An antibody Fv against 6-O-methylguanine DNA methyltransferase

The target is the DNA binding domain of an alphaproteobacterial 6-O-methylguanine DNA methyltransferase. The site is largely helical, with adjoining loops, and mixes charged side chains with hydrophobic ones.

Target sequence: MRRALLGYVGEIPVGSVVEVATLAEALNLPARHVAHILSRLGDDEAELLPWHRVIPRGGAFTKAQMGRPRTIRQIGLLQAEGVPFVDGDRLDMASVTCWQPPDTHLSTFWADLEDDEPA

Starting binder: VH: QVQLVQSGAEVKKPGASVKVSCKASGYTFTDYVINWVRQATGQGLEWMGWMNPGNGVTGYAQKFQGRVTMTRNTSISTAYMELSSLRSEDTAVYYCARGGPLSRGSFFDRMDVWGQGTTVTVSS VL: QSVLTQPPSVSAAPGQKVTISCSGSSSDVDLDSVYWYQQLPGTAPKLLIYSNKKRPSGIPDRFSGSKSGTSATLGITGLQTGDEADYYCGTLSSTQSNYIVFGGGTKLTVL

Computed backbone of the complex, before any changes:
């Protein structure tokens, strides 16, 4: 279950996003359970996984979320990937590329984690 | 081999601008963020900002906002940092450094390859 | 906001072990990975440790990193005279002012 979620997250392409609810539906999990798992990523997992590409409903961060350092980092990472924003706290959902998890979960993410050396 | 090669030393007067170049080789230039970091003589490292070569998007440290511009030319795999309205306290060695791969967690903070540094001296 | 405090200097004899601390002010359970850089005299910094404890290829295992709470530690065993350098920790910032923050640096002297 956790491994399947993280496999999906690892497959989100650069410049693409996915709503928490979309992942939850693909995994047949409550959206709050998906959010909880992602909030508890260890430091090593957060370095490797593009967790920042998993966005809140409608691409809108709440005022409480905007007070969190993690949200500030997420926005910066998305902006670095060219993800468009309407305002400082909301993605331009008409312009973003939304990723769809595959119908069957087949992920190569875990096989590709070994290379952290300069080329 | 992966490397970053920077332009040569510069001597500038206060109020002028400087543009430092950083040529990348041995990897796909657009797959990694470029950071700029400076170090005054006998002092610590100071992060200035990052630039994504693939789309040109930047993030600048607040201290340099309004004075720094980071750009690139992807056809020659070269990043640039321009600092304007120079003051004596801008005298430092300026480094470019490659961040982590964008394909993963987009960790622009893992600086695994550094340029040799460019000394900029600001004196009247 | 995010200030990384390092001791200004540490020293030990060849063959000994030394630790260098890096203390942050982060109060959240955010994903702050700590990085360590070695800067030999007159050279650019070199990545020594990333993601708190991982070593790039070519970094010997006598260099180690750890993190607990808001504190991180670089450990160096089997000290050699060639280890005399400045050592910097770095992390992702939890503020809007900077994305990356470095510690003030620690000068290691091998006596």
């Amino acid at each position: 279950m956790r491994r399947a979620l993280l496999g999906y997250v690892g497959e989100i392409p650069v410049g693409s996003v996915v709503e928490v609810a979309t992942l939850a539906e693909a995994l047949n999990l409550p959206a709050r359970h998906v959010a909880h798992i992602l909030s508890r990523l260890g430091d090593d997992e957060a370095e490797l996984l593009p967790w920042h590409r998993v966005i809140p409903r409608g691409g809108a961060f709440t005022k409480a979320q905007m007070g969190r350092p993690r949200t500030i980092r997420q926005i910066g990472l998305l902006q670095a990937e060219g993800v468009p924003f309407v305002d400082g706290d909301r993605l331009d959902m008409a312009s973003v590329t939304c990723w769809q998890p595959p119908d069957t979960h087949l992920s190569t993410f875990w096989a590709d984690l070994e290379d952290d050396e300069p080329a | 081999q992966v490397q970053l090669v920077q332009s040569g030393a510069e001597v500038k007067k206060p109020g002028a601008s400087v543009k430092v170049s950083c040529k990348a080789s041995g990897y796909t230039f657009t797959d990694y963020v470029i950071n700029w970091v400076r170090q005054a003589t006998g002092q610590g490292l100071e992060w200035m900002g990052w630039m994504n070569p693939g789309n040109g998007v930047t993030g600048y440290a607040q201290k340099f906002q309004g004075r720094v511009t980071m750009t690139r030319n992807t056809s020659i795999s070269t990043a640039y940092m321009e600092l304007s309205s120079l003051r004596s306290e801008d005298t430092a060695v300026y480094y470019c450094a490659r961040g982590g791969p964008l394909s993963r967690g987009s960790f622009f903070d893992r600086m695994d390859v550094w340029g040799q540094g460019t000394t900029v001296t600001v004196s009247s | 906001q995010s200030v990384l405090t390092q001791p200004p200097s540490v020293s030990a004899a060849p063959g000994q072990k030394v630790t260098i601390s890096c203390s942050g002010s982060s109060s959240d359970v955010d994903l702050d990975s700590v990085y360590w850089y070695q800067q030999l005299p007159g050279t650019a910094p070199k990545l020594l440790i990333y993601s708190n404890k991982k070593r790039p290829s070519g970094i010997p295992d006598r260099f180690s990193g750890s993190k607990s709470g808001t504190s991180a530690t670089l450990g160096i065993t089997g000290l050699q005279t060639g280890d005399e350098a400045d050592y910097y920790c770095g992390t992702l910032s939890s503020t809007q002012s900077n994305y990356i923050v470095f510690g003030g640096g620690t000068k290691l002297t091998v006596l």

All structures and binding effects here are computed, not measured. Binder residues are marked VH or VL, and the rest belong to the target. Numbering is sequential along each chain, with no antibody scheme applied.

In the starting model, CDR-H2 sits at target Ala80, while CDR-H3 reaches Leu48, Arg53, Leu77 and Asp116. VL meets target Asp43, Pro69, Ile72 and Arg73. Each mutant is compared with the baseline, meaning the best design up to that point.

Mutant 1. Binding-wise, VH p.Ser106Arg is predicted to be an improvement. Serine at this CDR-H3 position only grazes target Leu77, whereas arginine lies against Glu47 and forms a salt bridge with it. That pairing presumably outweighs the cost of bringing a positive charge near target Arg73. The edit joins the baseline.

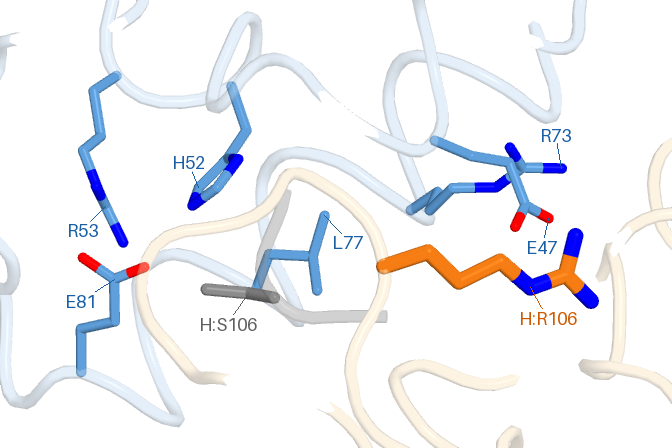
VH p.Ser106Arg, with the old side chain gray, the new one orange, and target residues including Glu47, Arg73 and Leu77 blue. Each close-up shows one of several predicted models, with close polar atoms joined by dashes; a bond that most other predictions lack is treated as absent in the text.

Mutant 2. With VH p.Gly105Leu, predicted affinity falls far below the baseline. This CDR-H3 glycine hydrogen bonds to target Glu47, backbone to backbone, and with leucine the binder cannot be placed reliably. Such a close approach of main chains probably leaves little room for a side chain. Glycine stays.

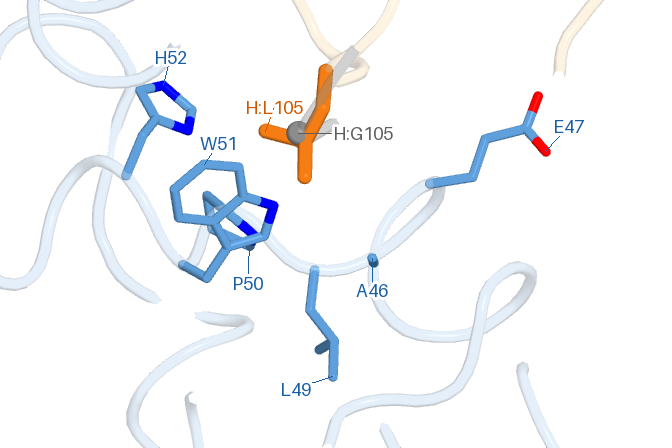
VH p.Gly105Leu beside target Ala46, Glu47 and Leu49 through His52.

Mutant 3. VH p.Arg110Ala is probably a much worse binder, according to the prediction. This CDR-H3 arginine has no persistent target contact in the baseline, yet the alanine mutant yields no dependable model of the complex. Direct contacts do not explain the loss, although a role in shaping the loop is possible. Arginine is retained.

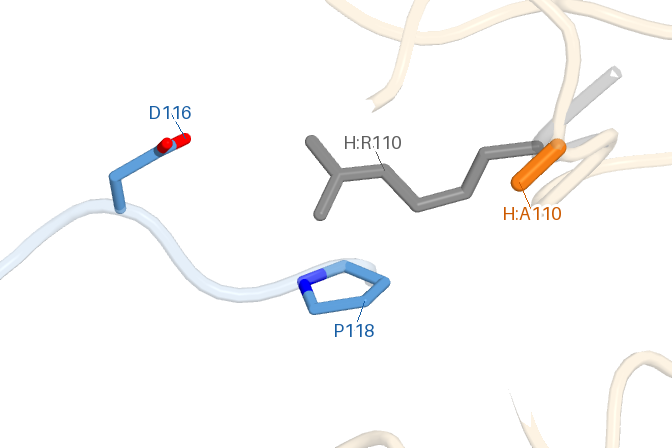
VH p.Arg110Ala, superimposed on the earlier design's pose, with target Asp116 and Pro118.

Mutant 4. Here VH p.Arg106Leu is examined, and it diminishes computed binding. Leucine rests against target Glu47 and Arg73 but cannot form arginine's salt bridge. The VH Gly105 backbone bond to Glu47 and the VL Asp32 salt bridge to Arg73 also disappear, though VL Lys54 now pairs with Glu47. Nonpolar packing alone seems a poor fit for these charged surroundings, and the edit is dropped.

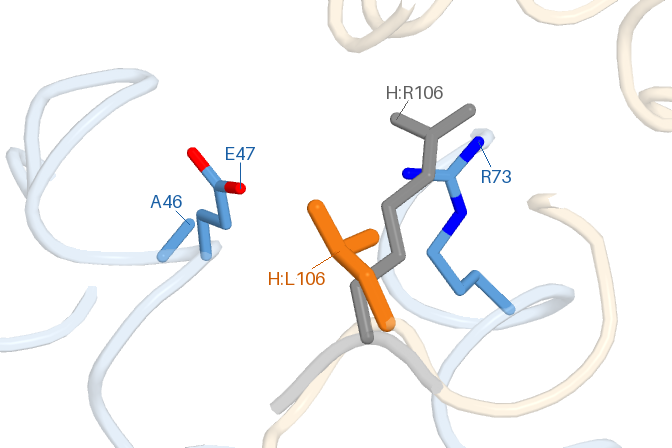
VH p.Arg106Leu among target Ala46, Glu47 and Arg73.

Mutant 5. Assessed next, VL p.Asp32His is predicted to underperform the baseline by a wide margin. The CDR-L1 aspartate forms a salt bridge with target Arg73, while the histidine mutant has no trustworthy placement. Histidine is bulkier and mostly neutral, so lost charge pairing is a likely cause. Aspartate remains.

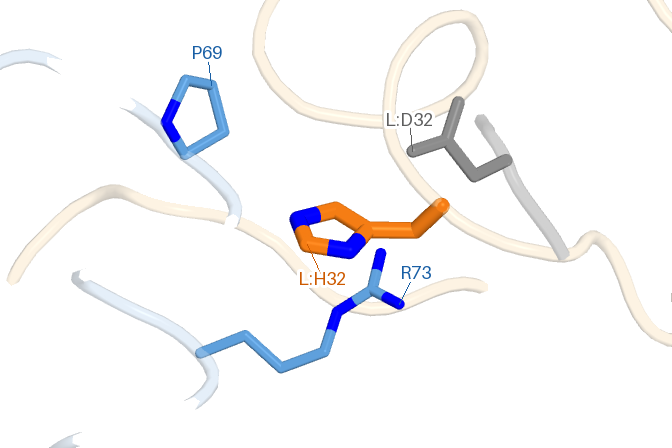
VL p.Asp32His, overlaid on the earlier design's pose, with target Pro69 and Arg73.

Mutant 6. In modelled binding, the VL p.Lys54Arg mutant is improved. Both side chains form a salt bridge from CDR-L2 to target Asp44. The gains lie elsewhere: VH Arg106 adds a main-chain hydrogen bond with target Glu47, and VL Tyr50 hydrogen bonds to Asp116. Arginine's broader charged group may let the interface settle differently. This becomes the baseline.

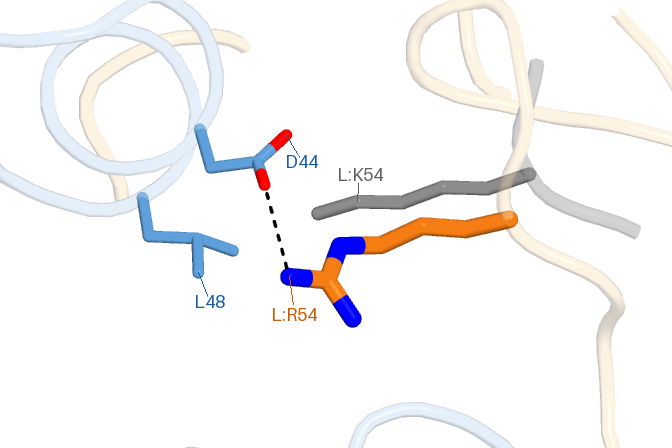
VL p.Lys54Arg near target Asp44 and Leu48.

Mutant 7. With VH p.Gly105His on the binder, expected affinity is greatly decreased. The baseline glycine bonds to the backbones of target Glu47 and Leu49, and histidine leaves the binding mode unresolved. As with leucine, crowding is the plausible explanation. The baseline stands.

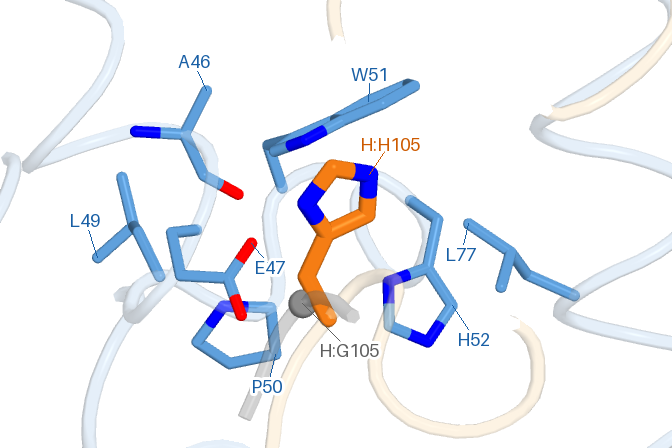
VH p.Gly105His with target residues including Glu47, Leu49 and Trp51.

Mutant 8. The prediction marks VL p.Gln96Arg as probably a better binder. Neither residue holds a stable target contact from this CDR-L3 position in this comparison, and VL Ser33 loses a hydrogen bond to target Glu47. The contacts therefore leave the gain unexplained. The edit is carried forward.

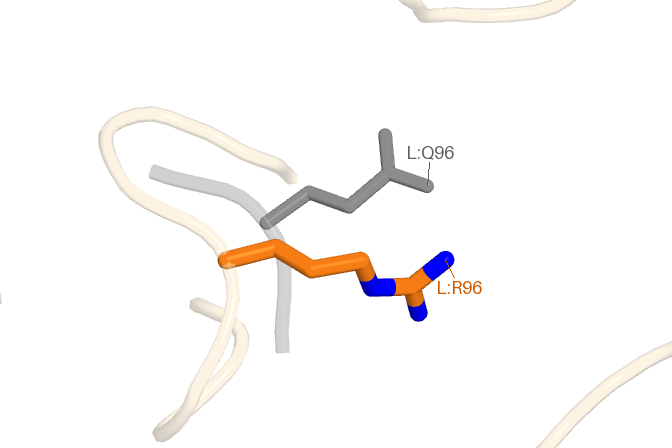
VL p.Gln96Arg, with no target residue near enough to be drawn.

Mutant 9. Here the reversal VL p.Arg54Lys is examined, and predicted binding is diminished. Lysine keeps the salt bridge to target Asp44 but lacks arginine's packing against it. VH Arg106 also loses its backbone bond to Glu47, although its unfavorable closeness to Arg73 is relieved. As in mutant 6, charge alone does not seem to account for the preference. Arginine stays.

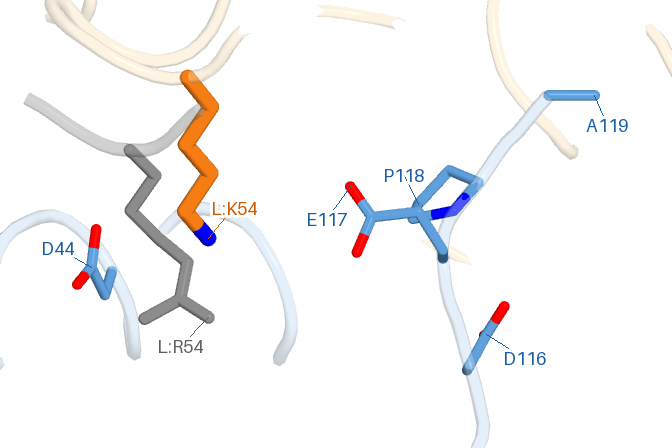
VL p.Arg54Lys with target Asp44 and Asp116 through Ala119.

Mutant 10. On assessment, VH p.Phe108Leu is predicted to outperform the baseline. Phenylalanine in CDR-H3 packs against target Leu77 and Ala80, which leucine only brushes. However, VH Trp50 gains packing with target Gln79, VL Leu92 gains packing with Leu77, and VH Gly105 adds a backbone bond to Leu48. VH Arg106 is no longer close to Arg73, while hydrogen bonds from VL Ser51 to Glu47 and VL Asn98 to Gly76 are lost. The smaller side chain may allow its neighbors to seat better, and the edit is kept.

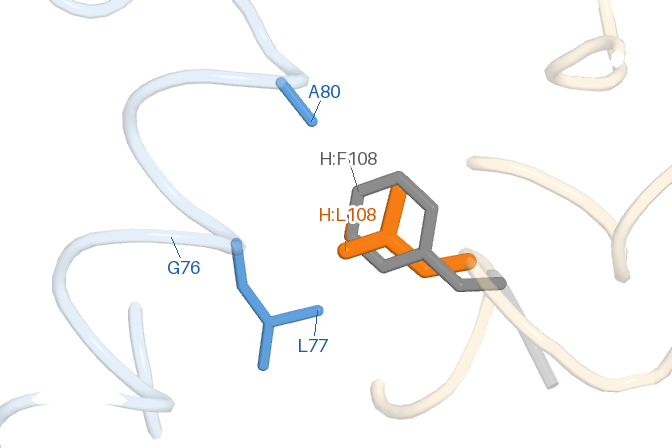
VH p.Phe108Leu facing target Gly76, Leu77 and Ala80.

Mutant 11. For binding, VH p.Arg106Asn/VL p.Leu92Tyr/VL p.Ser93Asp is a predicted improvement. Where arginine engages target Glu47, asparagine nestles among Ala46, Glu47 and Arg73 and hydrogen bonds to Trp51. In CDR-L3, tyrosine covers target Ile72 and Arg73, replacing leucine's contacts with Arg73 and Leu77. The aspartate skims Ile72, much as serine skims Arg73. Target Arg73 also gains a salt bridge with VH Asp109 and a hydrogen bond with the VL Ser33 backbone. VL Asp32 now packs against Arg70, while VH Gly105 loses its bond to Leu48. A better setting for Arg73 may contribute, but this comparison cannot credit any single edit. All three enter the baseline.

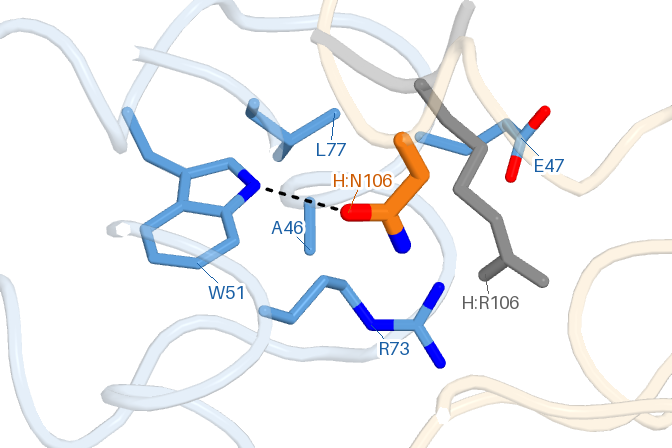
VH p.Arg106Asn among target Ala46, Glu47, Trp51, Arg73 and Leu77.

Mutant 12. With VL p.Arg54Tyr, computed affinity roughly matches the baseline. Tyrosine gives up the salt bridge to target Asp44 and the contact with Pro118, and lies against Asp43 and Asp44. The salt bridge thus appears dispensable when a broad, flat group supplies packing, which also fits arginine's advantage over lysine. The baseline keeps arginine.

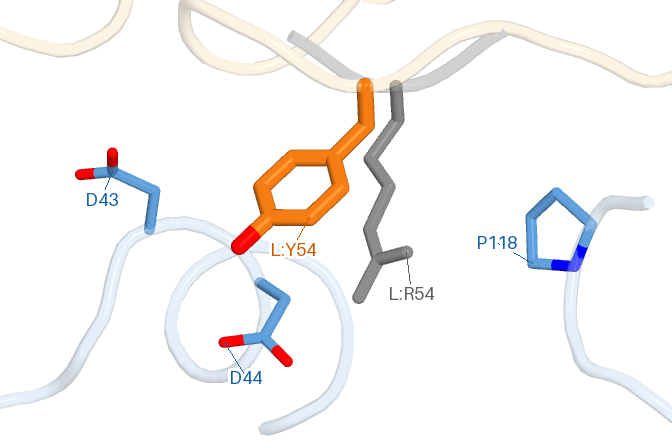
VL p.Arg54Tyr beside target Asp43, Asp44 and Pro118.

Mutant 13. VH p.Gly105Thr is modelled as probably a far worse binder. Threonine hydrogen bonds with target Ala46, Glu47 and Arg73, and other binder residues gain contacts with Glu47. Yet glycine's backbone bond to Leu49 is gone, VH Leu102 loses its hold on Val14 and Arg53, and VH Asn106 no longer bonds to Trp51. Even a modest side chain apparently displaces the loop, at a cost the new contacts do not repay. Glycine is kept.

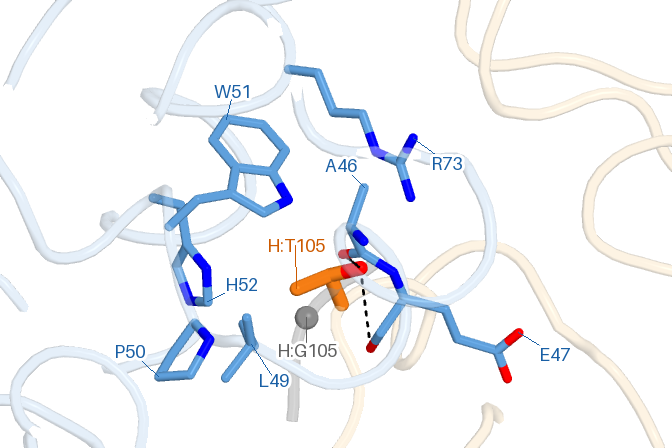
VH p.Gly105Thr with target residues including Ala46, Glu47, Leu49 and Arg73.

Mutant 14. Here VH p.Asn106Ser is examined, and it sharply diminishes predicted binding. Serine hydrogen bonds to target Glu47 but lacks asparagine's contacts with Ala46, Trp51 and Arg73. Contacts from VH Phe107 to His52, VL Ser33 to Arg73 and VL Tyr35 to Glu47 are also lost, while VH Arg110 and VL Tyr50 engage Asp116. Serine seems too short to span this part of the site, and asparagine remains.

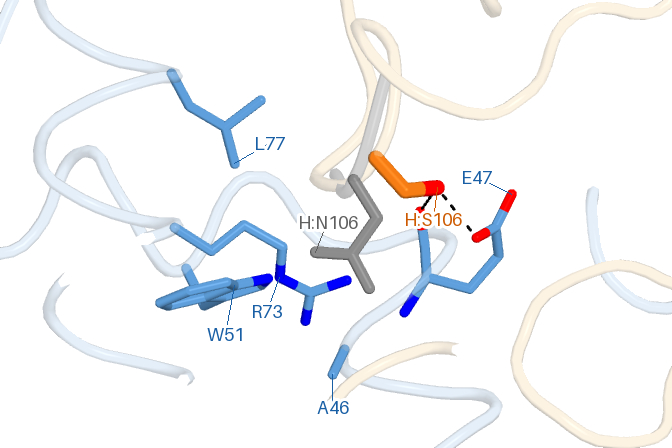
VH p.Asn106Ser with target Ala46, Glu47, Trp51, Arg73 and Leu77.

The best design overall is mutant 11, which has a confidently modelled interface and is predicted to bind far better than the start. Relative to the start, it carries VH p.Ser106Asn/p.Phe108Leu and VL p.Lys54Arg/p.Leu92Tyr/p.Ser93Asp/p.Gln96Arg.

Final binder: VH: QVQLVQSGAEVKKPGASVKVSCKASGYTFTDYVINWVRQATGQGLEWMGWMNPGNGVTGYAQKFQGRVTMTRNTSISTAYMELSSLRSEDTAVYYCARGGPLSRGNFLDRMDVWGQGTTVTVSS VL: QSVLTQPPSVSAAPGQKVTISCSGSSSDVDLDSVYWYQQLPGTAPKLLIYSNKRRPSGIPDRFSGSKSGTSATLGITGLQTGDEADYYCGTYDSTRSNYIVFGGGTKLTVL

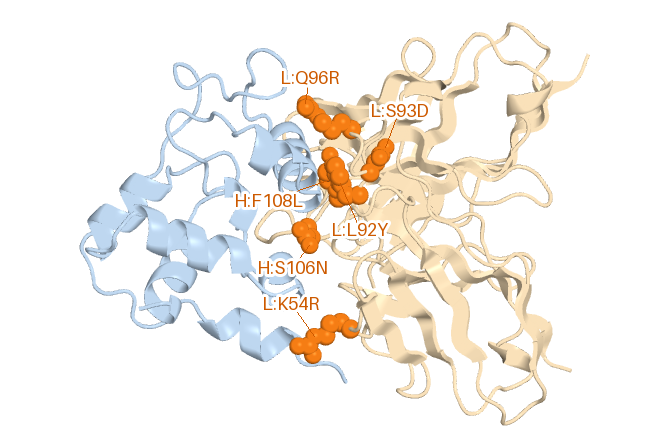
The whole final complex, with the target pale blue, the binder pale orange, and side chains that differ from the start as orange spheres.

For this target, the predictions favor a CDR-H3 whose backbone lies directly against target Glu47 and Leu49, with glycine at VH 105. At VH 106 they favor a polar side chain longer than serine, with asparagine reaching target Trp51 in the best design. Leucine is preferred to phenylalanine at VH 108, where it joins VH Phe107 over target Leu77 and Ala80. Arginine is worth keeping at VH 110, which pairs with target Glu47 in the final model.

They also favor aspartate at VL 32, facing target Arg70 and Arg73, and arginine or tyrosine at VL 54, against Asp44. Arginine is preferred at VL 96, where the final model shows a salt bridge to target Asp89. VL Tyr92 and VL Asp93 are supported only as part of a combination. The choices to avoid are a side chain at VH 105, serine or leucine at VH 106, alanine at VH 110, histidine at VL 32 and lysine at VL 54.